Single swaps in a minibinder against a DNA ligase BRCT domain

The target is the BRCT domain of DNA ligase from Rubrobacter xylanophilus.

Target sequence: PEEGPLSGRRLVITGTLSRPRSEISDLIEGAGGTVTSSVSRNTDYLVAGENPGSKLERARELGVPVLDEEGLRRLLSGEERPG

Starting binder sequence: MSDVERLLEKIDRYLRYPAVRRLRRQFLREVRAARSEEEKYKIADRWQDRLDDLVAELEAAEAAANQ

The predicted pose of the binder on its target:
């Protein structure tokens, strides 16, 4: 499914989440999103778990909205979440 | 495929860099010491972040050297 609630969105994952990162990536991609390795100005969201590292710092510098797992779940269900 | 196996496949794309070979050894040492599957995926997630940072630095340095 190339269309979905995250269609056209670019996300980065960092830190330790309650589920393996591969599962989180699969959910994002199944919703139409793209998971990338680096935070950039084109990144729509950073999904941060426990102990995020340099990616959180870069997201803050670039103004990229930061989500926890619950925030990601809300995006996947079609709810908007202002960043 | 487990998150450990997925990260190893990614690491193995960058073995041309000695720093990545060192990272691979450190990663596998932690995986061998892990006592649960939960600990293993958390190790893989931490090392994925470290790998991403390292590869970004190495590729940037390589690109600068080639210009």
């Amino acid at each position: 499914p190339e269309e979905g609630p995250l269609s056209g969105r670019r996300l980065v994952i960092t830190g330790t989440l309650s589920r393996p990162r591969s599962e989180i990536s699969d959910l994002i991609e199944g919703a139409g999103g793209t998971v990338t390795s680096s935070v950039s100005r084109n990144t729509d969201y950073l999904v941060a778990g426990e102990n995020p590292g340099s990616k959180l710092e870069r997201a803050r510098e670039l103004g990229v909205p930061v989500l926890d797992e619950e925030g990601l779940r809300r995006l996947l269900s079609g709810e908007e979440r202002p960043g | 495929m487990s998150d450990v196996e997925r990260l190893l496949e990614k690491i193995d794309r960058y073995l041309r860099y000695p720093a990545v070979r060192r990272l691979r050894r450190q990663f596998l040492r932690e995986v061998r010491a892990a006592r649960s599957e939960e600990e293993k995926y958390k190790i893989a997630d931490r090392w994925q972040d470290r790998l991403d940072d390292l590869v970004a630095e190495l590729e940037a340095a390589e690109a600068a050297a080639n210009q």

All structures and effects on binding are computed rather than measured, and they may be mistaken.

The first step swaps Y to W at position 41, in the binder's third helix. Y41 lies against target R19 and P20 and hydrogen bonds to the backbone of S18. The variant ranks far better and becomes the incumbent, the design on which further swaps are made. W41 gives up the hydrogen bond but covers target S18, R19 and P20, suggesting that a broad ring is worth more on this loop than a hydroxyl.

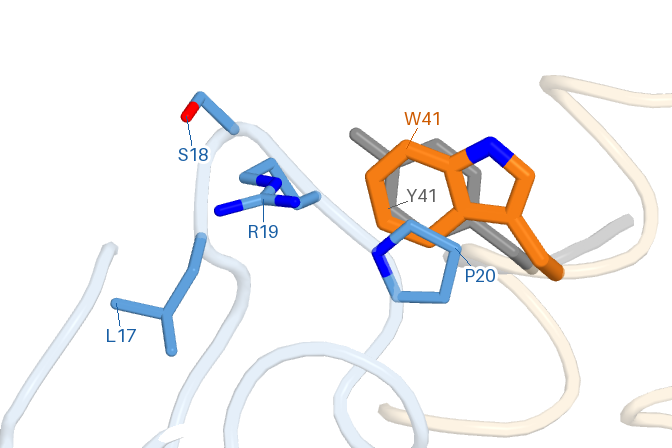
Y to W at position 41, with the old side chain in gray, the new one in orange and target L17, S18, R19 and P20 in blue. In every panel, a dashed line is a polar contact in that particular model; some don't hold up in repeat predictions, and the text doesn't count them.

The next swap is D to L at position 49, also in the third helix. D49 rests on target T14, hydrogen bonds to it and to the backbone of G15, and forms salt bridges with R21 and K55. The variant is predicted to bind far worse, and D49 stays. No reliable bound arrangement emerges, probably because leucine, though similar in size, offers nothing to these polar and charged partners.

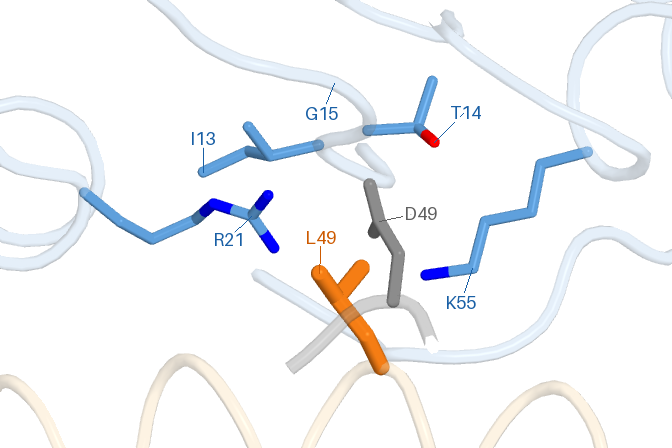
D to L at position 49, with target I13, T14, G15, R21 and K55.

Step three tries D to Q at position 49, replacing the carboxylate that links target T14, G15, R21 and K55. This design ranks far worse and is dropped. Its placement on the target is uncertain. Glutamine can hydrogen bond but is longer and neutral, so polarity alone appears insufficient here.

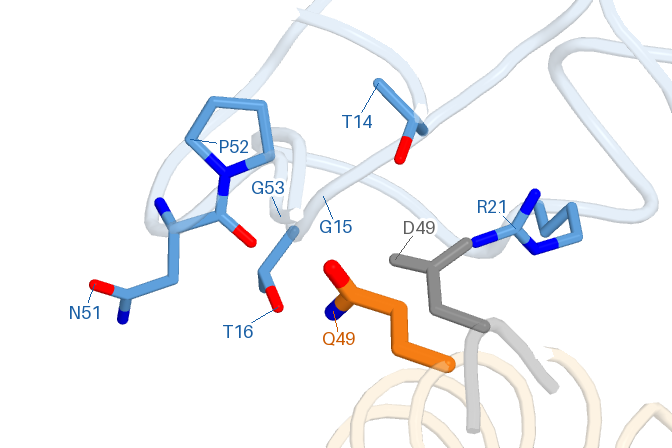
D to Q at position 49, with target T14, G15, T16, R21 and N51 to G53.

In the binder's first helix, K to M at position 10 replaces a lysine that hydrogen bonds to target S37. The swap is predicted to be tolerated, with about the same rank, and the incumbent is unchanged. M10 makes no lasting contact with the target, and binder R6 loses its contact with target S22. Neither interaction seems to contribute much.

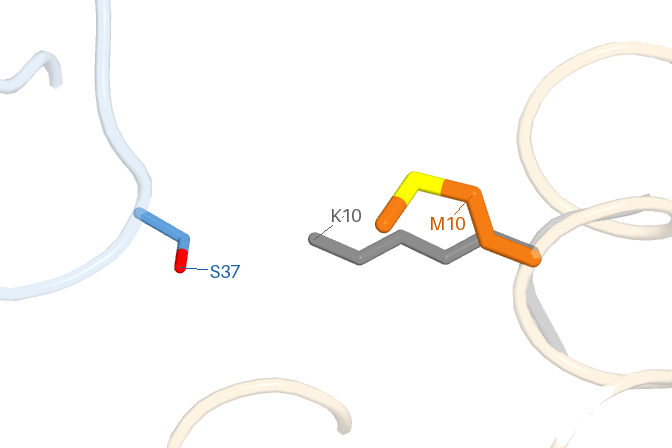
K to M at position 10, with target S37.

Step five swaps K to L at position 42, where the third-helix lysine lies against target T16. The result is expected to be a weaker binder, so K42 is retained. L42 only grazes T16. The long, flexible lysine probably reaches this loop residue more easily than a shorter, branched side chain does.

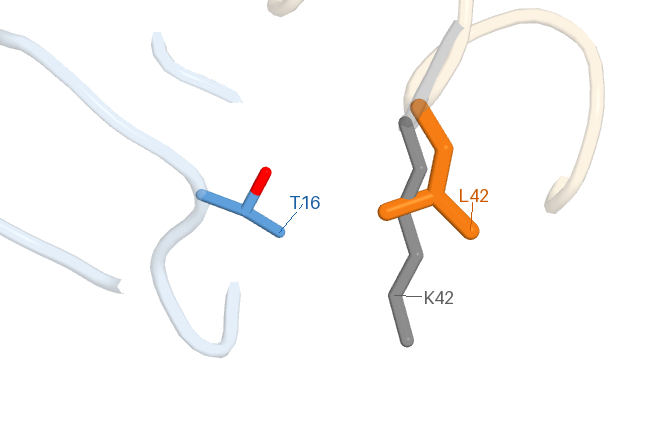
K to L at position 42, with target T16.

Near the start of the first helix, D to Y at position 3 replaces an aspartate that hydrogen bonds to target S22. The variant is far inferior by the score and is set aside. Y3 meets target P20 and hydrogen bonds to E23, but the bond to S22 disappears, as does the contact between binder R6 and that serine. A small acid may suit this spot because target R21 and S22 begin a helix, where exposed backbone amides favor negative charge.

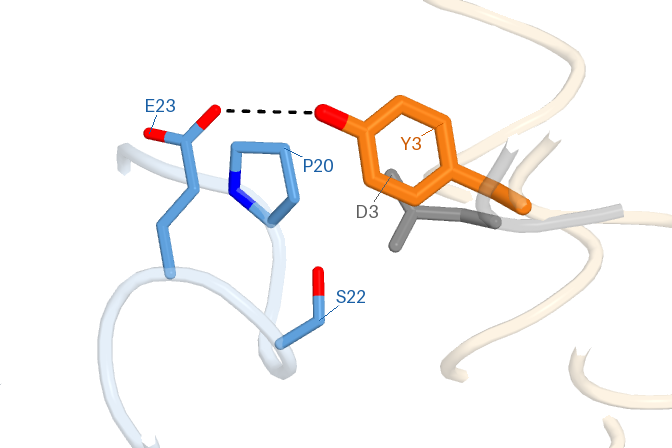
D to Y at position 3, with target P20, S22 and E23.

Step seven is D to N at position 45, in the third helix. In the incumbent, D45 sits against target R21, hydrogen bonds to it through the binder's backbone, and also bonds to the arginine's backbone. The variant ranks worse and is not kept. N45 preserves the packing and the bond from its own backbone but loses the one to the target's. Binder D3 gains contact with target P20 and the backbone of R21 and S22, which apparently does not compensate. One possible cost is an amide left in the interface without a partner.

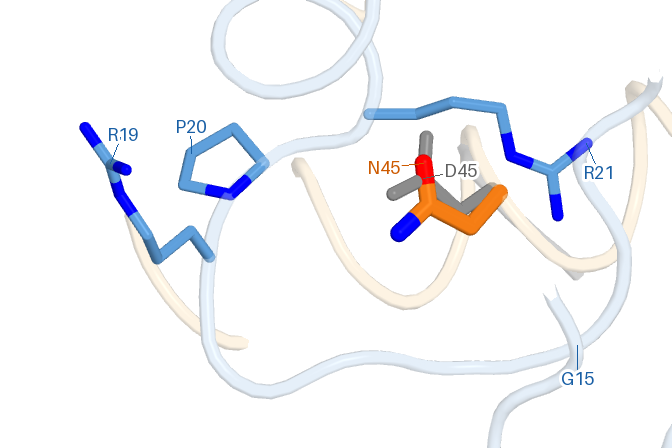
D to N at position 45, with target G15, R19, P20 and R21.

The swap of D to W at position 49 puts an indole in place of the acid that pairs with target R21 and K55 and bonds to T14 and G15. Predicted binding is far worse, and the incumbent stands. The variant has no dependable modelled pose. Tryptophan is probably too large for this polar site, and it also lacks the charge.

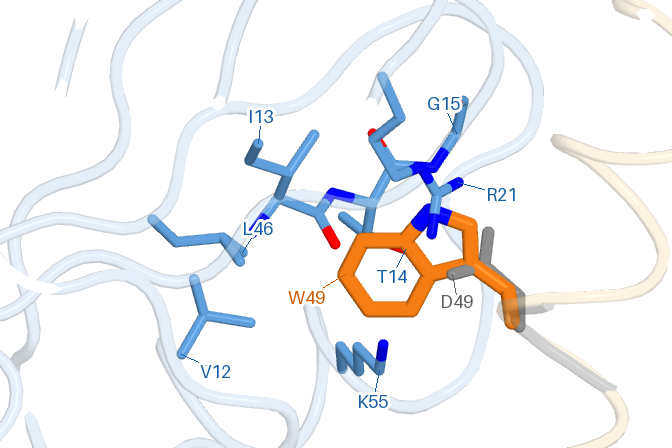
D to W at position 49, laid onto the earlier design's pose, with target residues including T14, G15, R21 and K55.

Step nine swaps D to I at position 3, again replacing the hydrogen bond partner of target S22. The design ranks far worse, and D3 remains. I3 touches only target P20, and binder R6 no longer rests on S22. As with tyrosine, nonpolar contact with the proline seems a poor substitute for the aspartate's polar interaction.

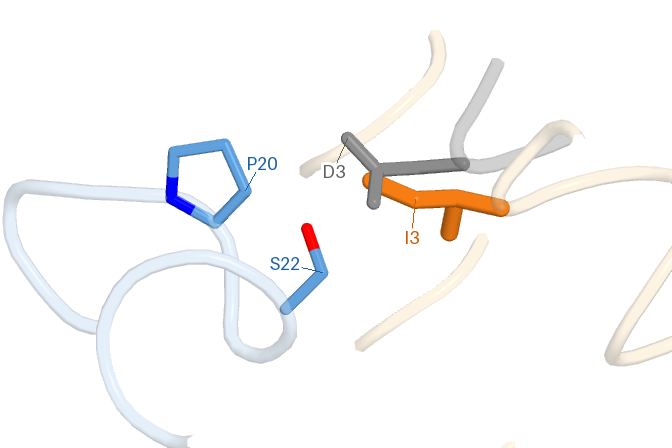
D to I at position 3, with target P20 and S22.

One turn along the first helix, R to P at position 6 removes an arginine that leans on target S22. The variant is about level with the incumbent by the score and is not adopted. P6 has no persistent target contact, while binder D3 gains contact with target P20 and hydrogen bonds to the backbone of R21 and S22. Those gains may offset the loss, or R6 may simply matter little. Proline usually disrupts helices, but perhaps costs less this close to the start of one.

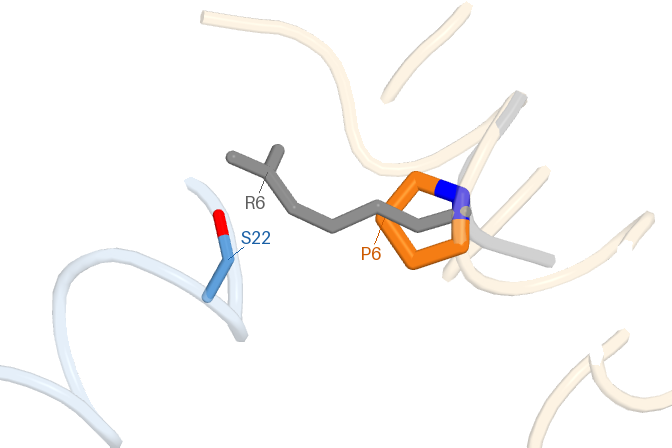
R to P at position 6, with target S22.

Step eleven, D to E at position 45, lengthens the acid that lies against target R21 and bonds to its backbone. The swap is predicted to be highly damaging and is discarded. The binder can no longer be placed with confidence. Since the charge is unchanged, the likely problem is a lack of room for the extra methylene so near the target's backbone.

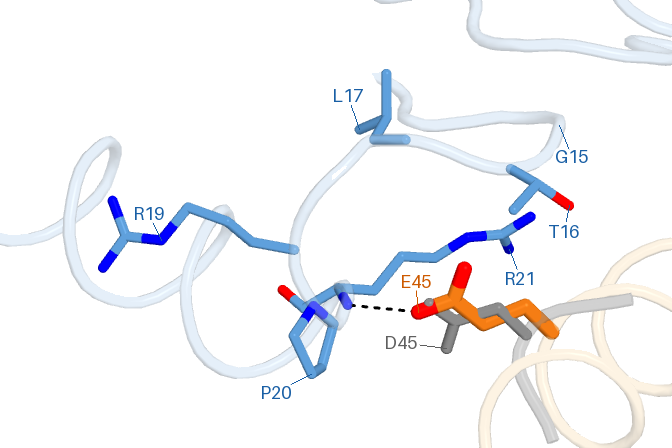
D to E at position 45, with target G15, T16, L17, R19, P20 and R21.

Next, K to E at position 10 reverses the charge of the residue that hydrogen bonds to target S37. The rank is essentially unchanged, and the incumbent keeps K10. E10 finds no stable partner on the target. Together with the methionine result, this suggests that neither the bond to S37 nor the positive charge is important.

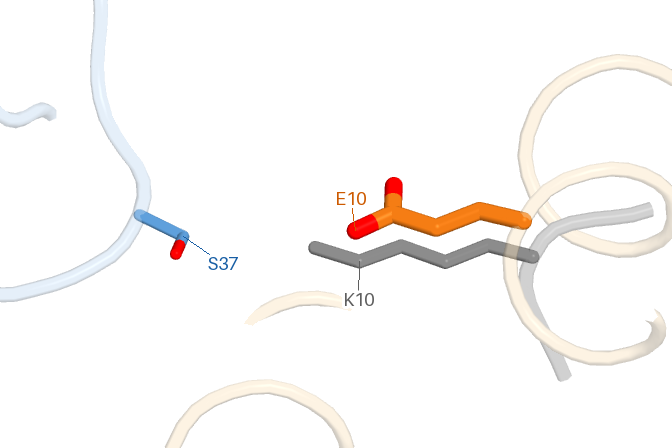
K to E at position 10, with target S37.

Step thirteen swaps D to H at position 53, a third-helix residue that hydrogen bonds to target S54. The variant is predicted to bind about as well as the incumbent, which stays in place. H53 makes only glancing contact with S54. The original bond probably adds little, as is common where water can replace a partner at the edge of an interface.

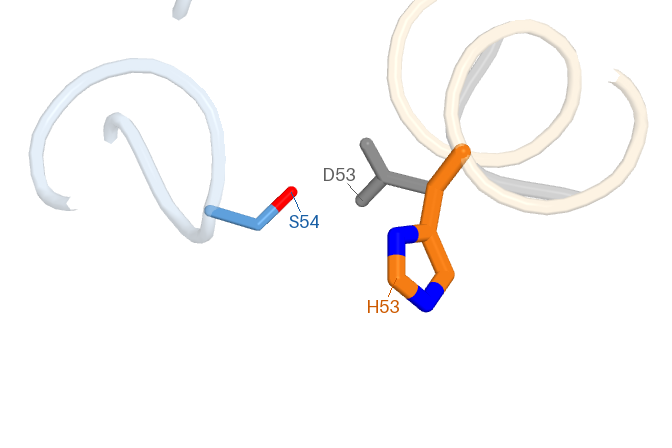
D to H at position 53, with target S54.

With D to Y at position 49, a phenol replaces the carboxylate held by target T14, G15, R21 and K55. The variant is expected to be a far weaker binder and is not carried forward. Its modelled pose is too uncertain to assign contacts. A hydroxyl at the end of a large, neutral ring presumably cannot reproduce the aspartate's compact network.

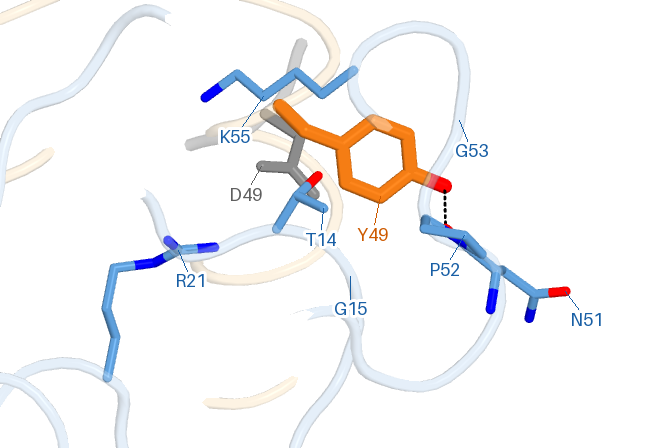
D to Y at position 49, with target T14, G15, R21, N51 to G53 and K55.

Step fifteen is Q to E at position 48, where the third-helix glutamine only brushes target R21. The swap is predicted to be advantageous, and the variant, carrying both W41 and E48, becomes the incumbent. E48 forms a salt bridge with R21. Glutamine and glutamate are almost the same shape, so the gain most likely comes from placing a negative charge beside the arginine.

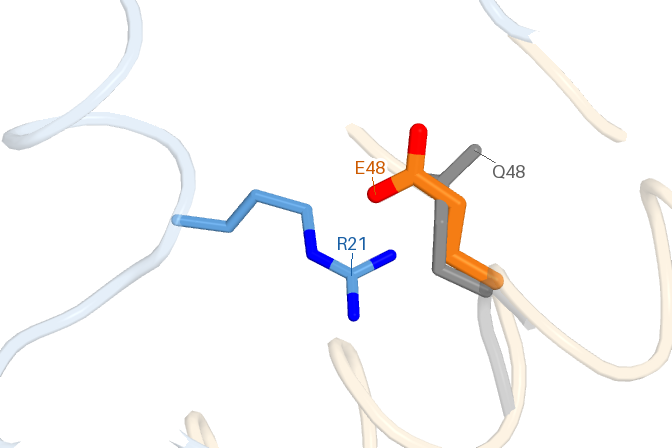
Q to E at position 48, with target R21.

On this background, D to H at position 49 replaces the aspartate that bridges target R21 and K55 and bonds to T14 and G15. The design ranks far worse, so D49 is kept. The prediction yields no trustworthy complex. Histidine is bulkier and offers no negative charge, and the neighboring binder E48 apparently cannot cover for the missing acid.

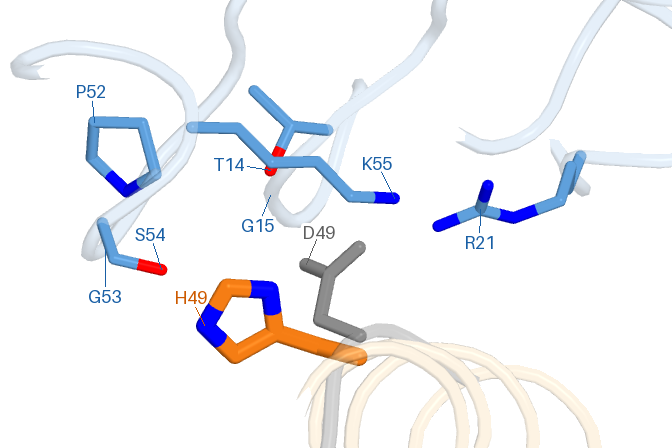
D to H at position 49, with target T14, G15, R21 and P52 to K55.

Step seventeen swaps D to A at position 45, trimming the side chain that rests on target R21 and bonds to its backbone. The variant is superior by the score and becomes the incumbent. A45 still lies against R21 and hydrogen bonds to it through the binder's backbone. The bond to the target's backbone is lost, while binder D3 gains contact with target P20 and the backbone of R21 and S22. D3 gains the same contacts in the lower-ranked asparagine variant, so they cannot alone explain the result. A methyl group may fit this tight spot without burying a polar group. Removing an acid near binder E48 and D49 may also ease repulsion, though alanine is tested only with E48 present.

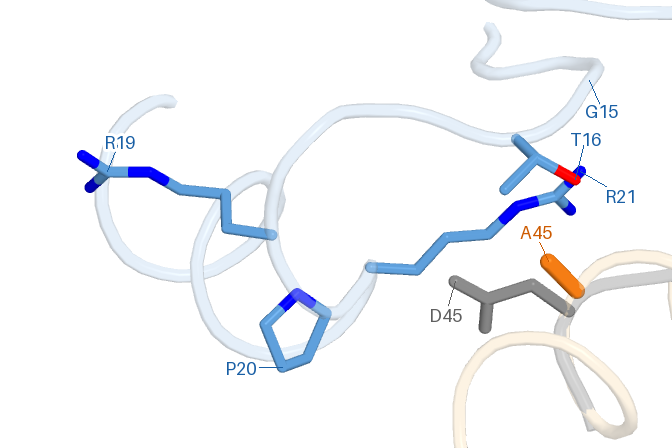
D to A at position 45, with target G15, T16, R19, P20 and R21.

The best design overall combines Y to W at position 41, D to A at position 45 and Q to E at position 48. It ranks far better than the start, and its interface is predicted with confidence.

Final binder sequence: MSDVERLLEKIDRYLRYPAVRRLRRQFLREVRAARSEEEKWKIAARWEDRLDDLVAELEAAEAAANQ

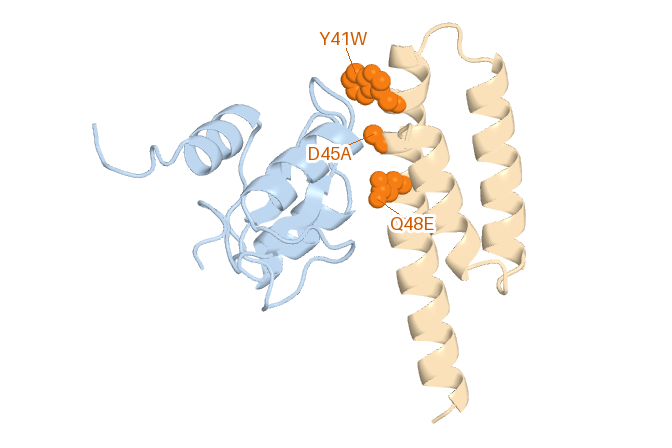
The final complex, with the target in pale blue, the binder in pale orange and the side chains that differ from the start as orange spheres.

Against this target, the predictions favor a binder helix that presents acids to target R21 and K55 and a broad aromatic ring to the adjacent loop. Aspartate at binder position 49 is central, engaging both basic residues along with target T14 and G15. Glutamate at position 48 adds a salt bridge to R21, and binder D52 pairs with K55, although no swap tests its contribution. Tryptophan is preferred to tyrosine at position 41, where it spans target L17 to P20 in the final model. Position 45 does best with a small alanine, and position 42 with a lysine that reaches target T16. In the first helix, the predictions favor aspartate at position 3, bonding to target S22 and the nearby backbone.

The changes to avoid, by the same predictions, are neutral or bulky residues at binder position 49, large or hydrophobic ones at position 3, glutamate or asparagine at position 45, and leucine at position 42. Positions 6, 10 and 53 tolerate the swaps tried despite losing contacts, so their modelled interactions with the target appear dispensable.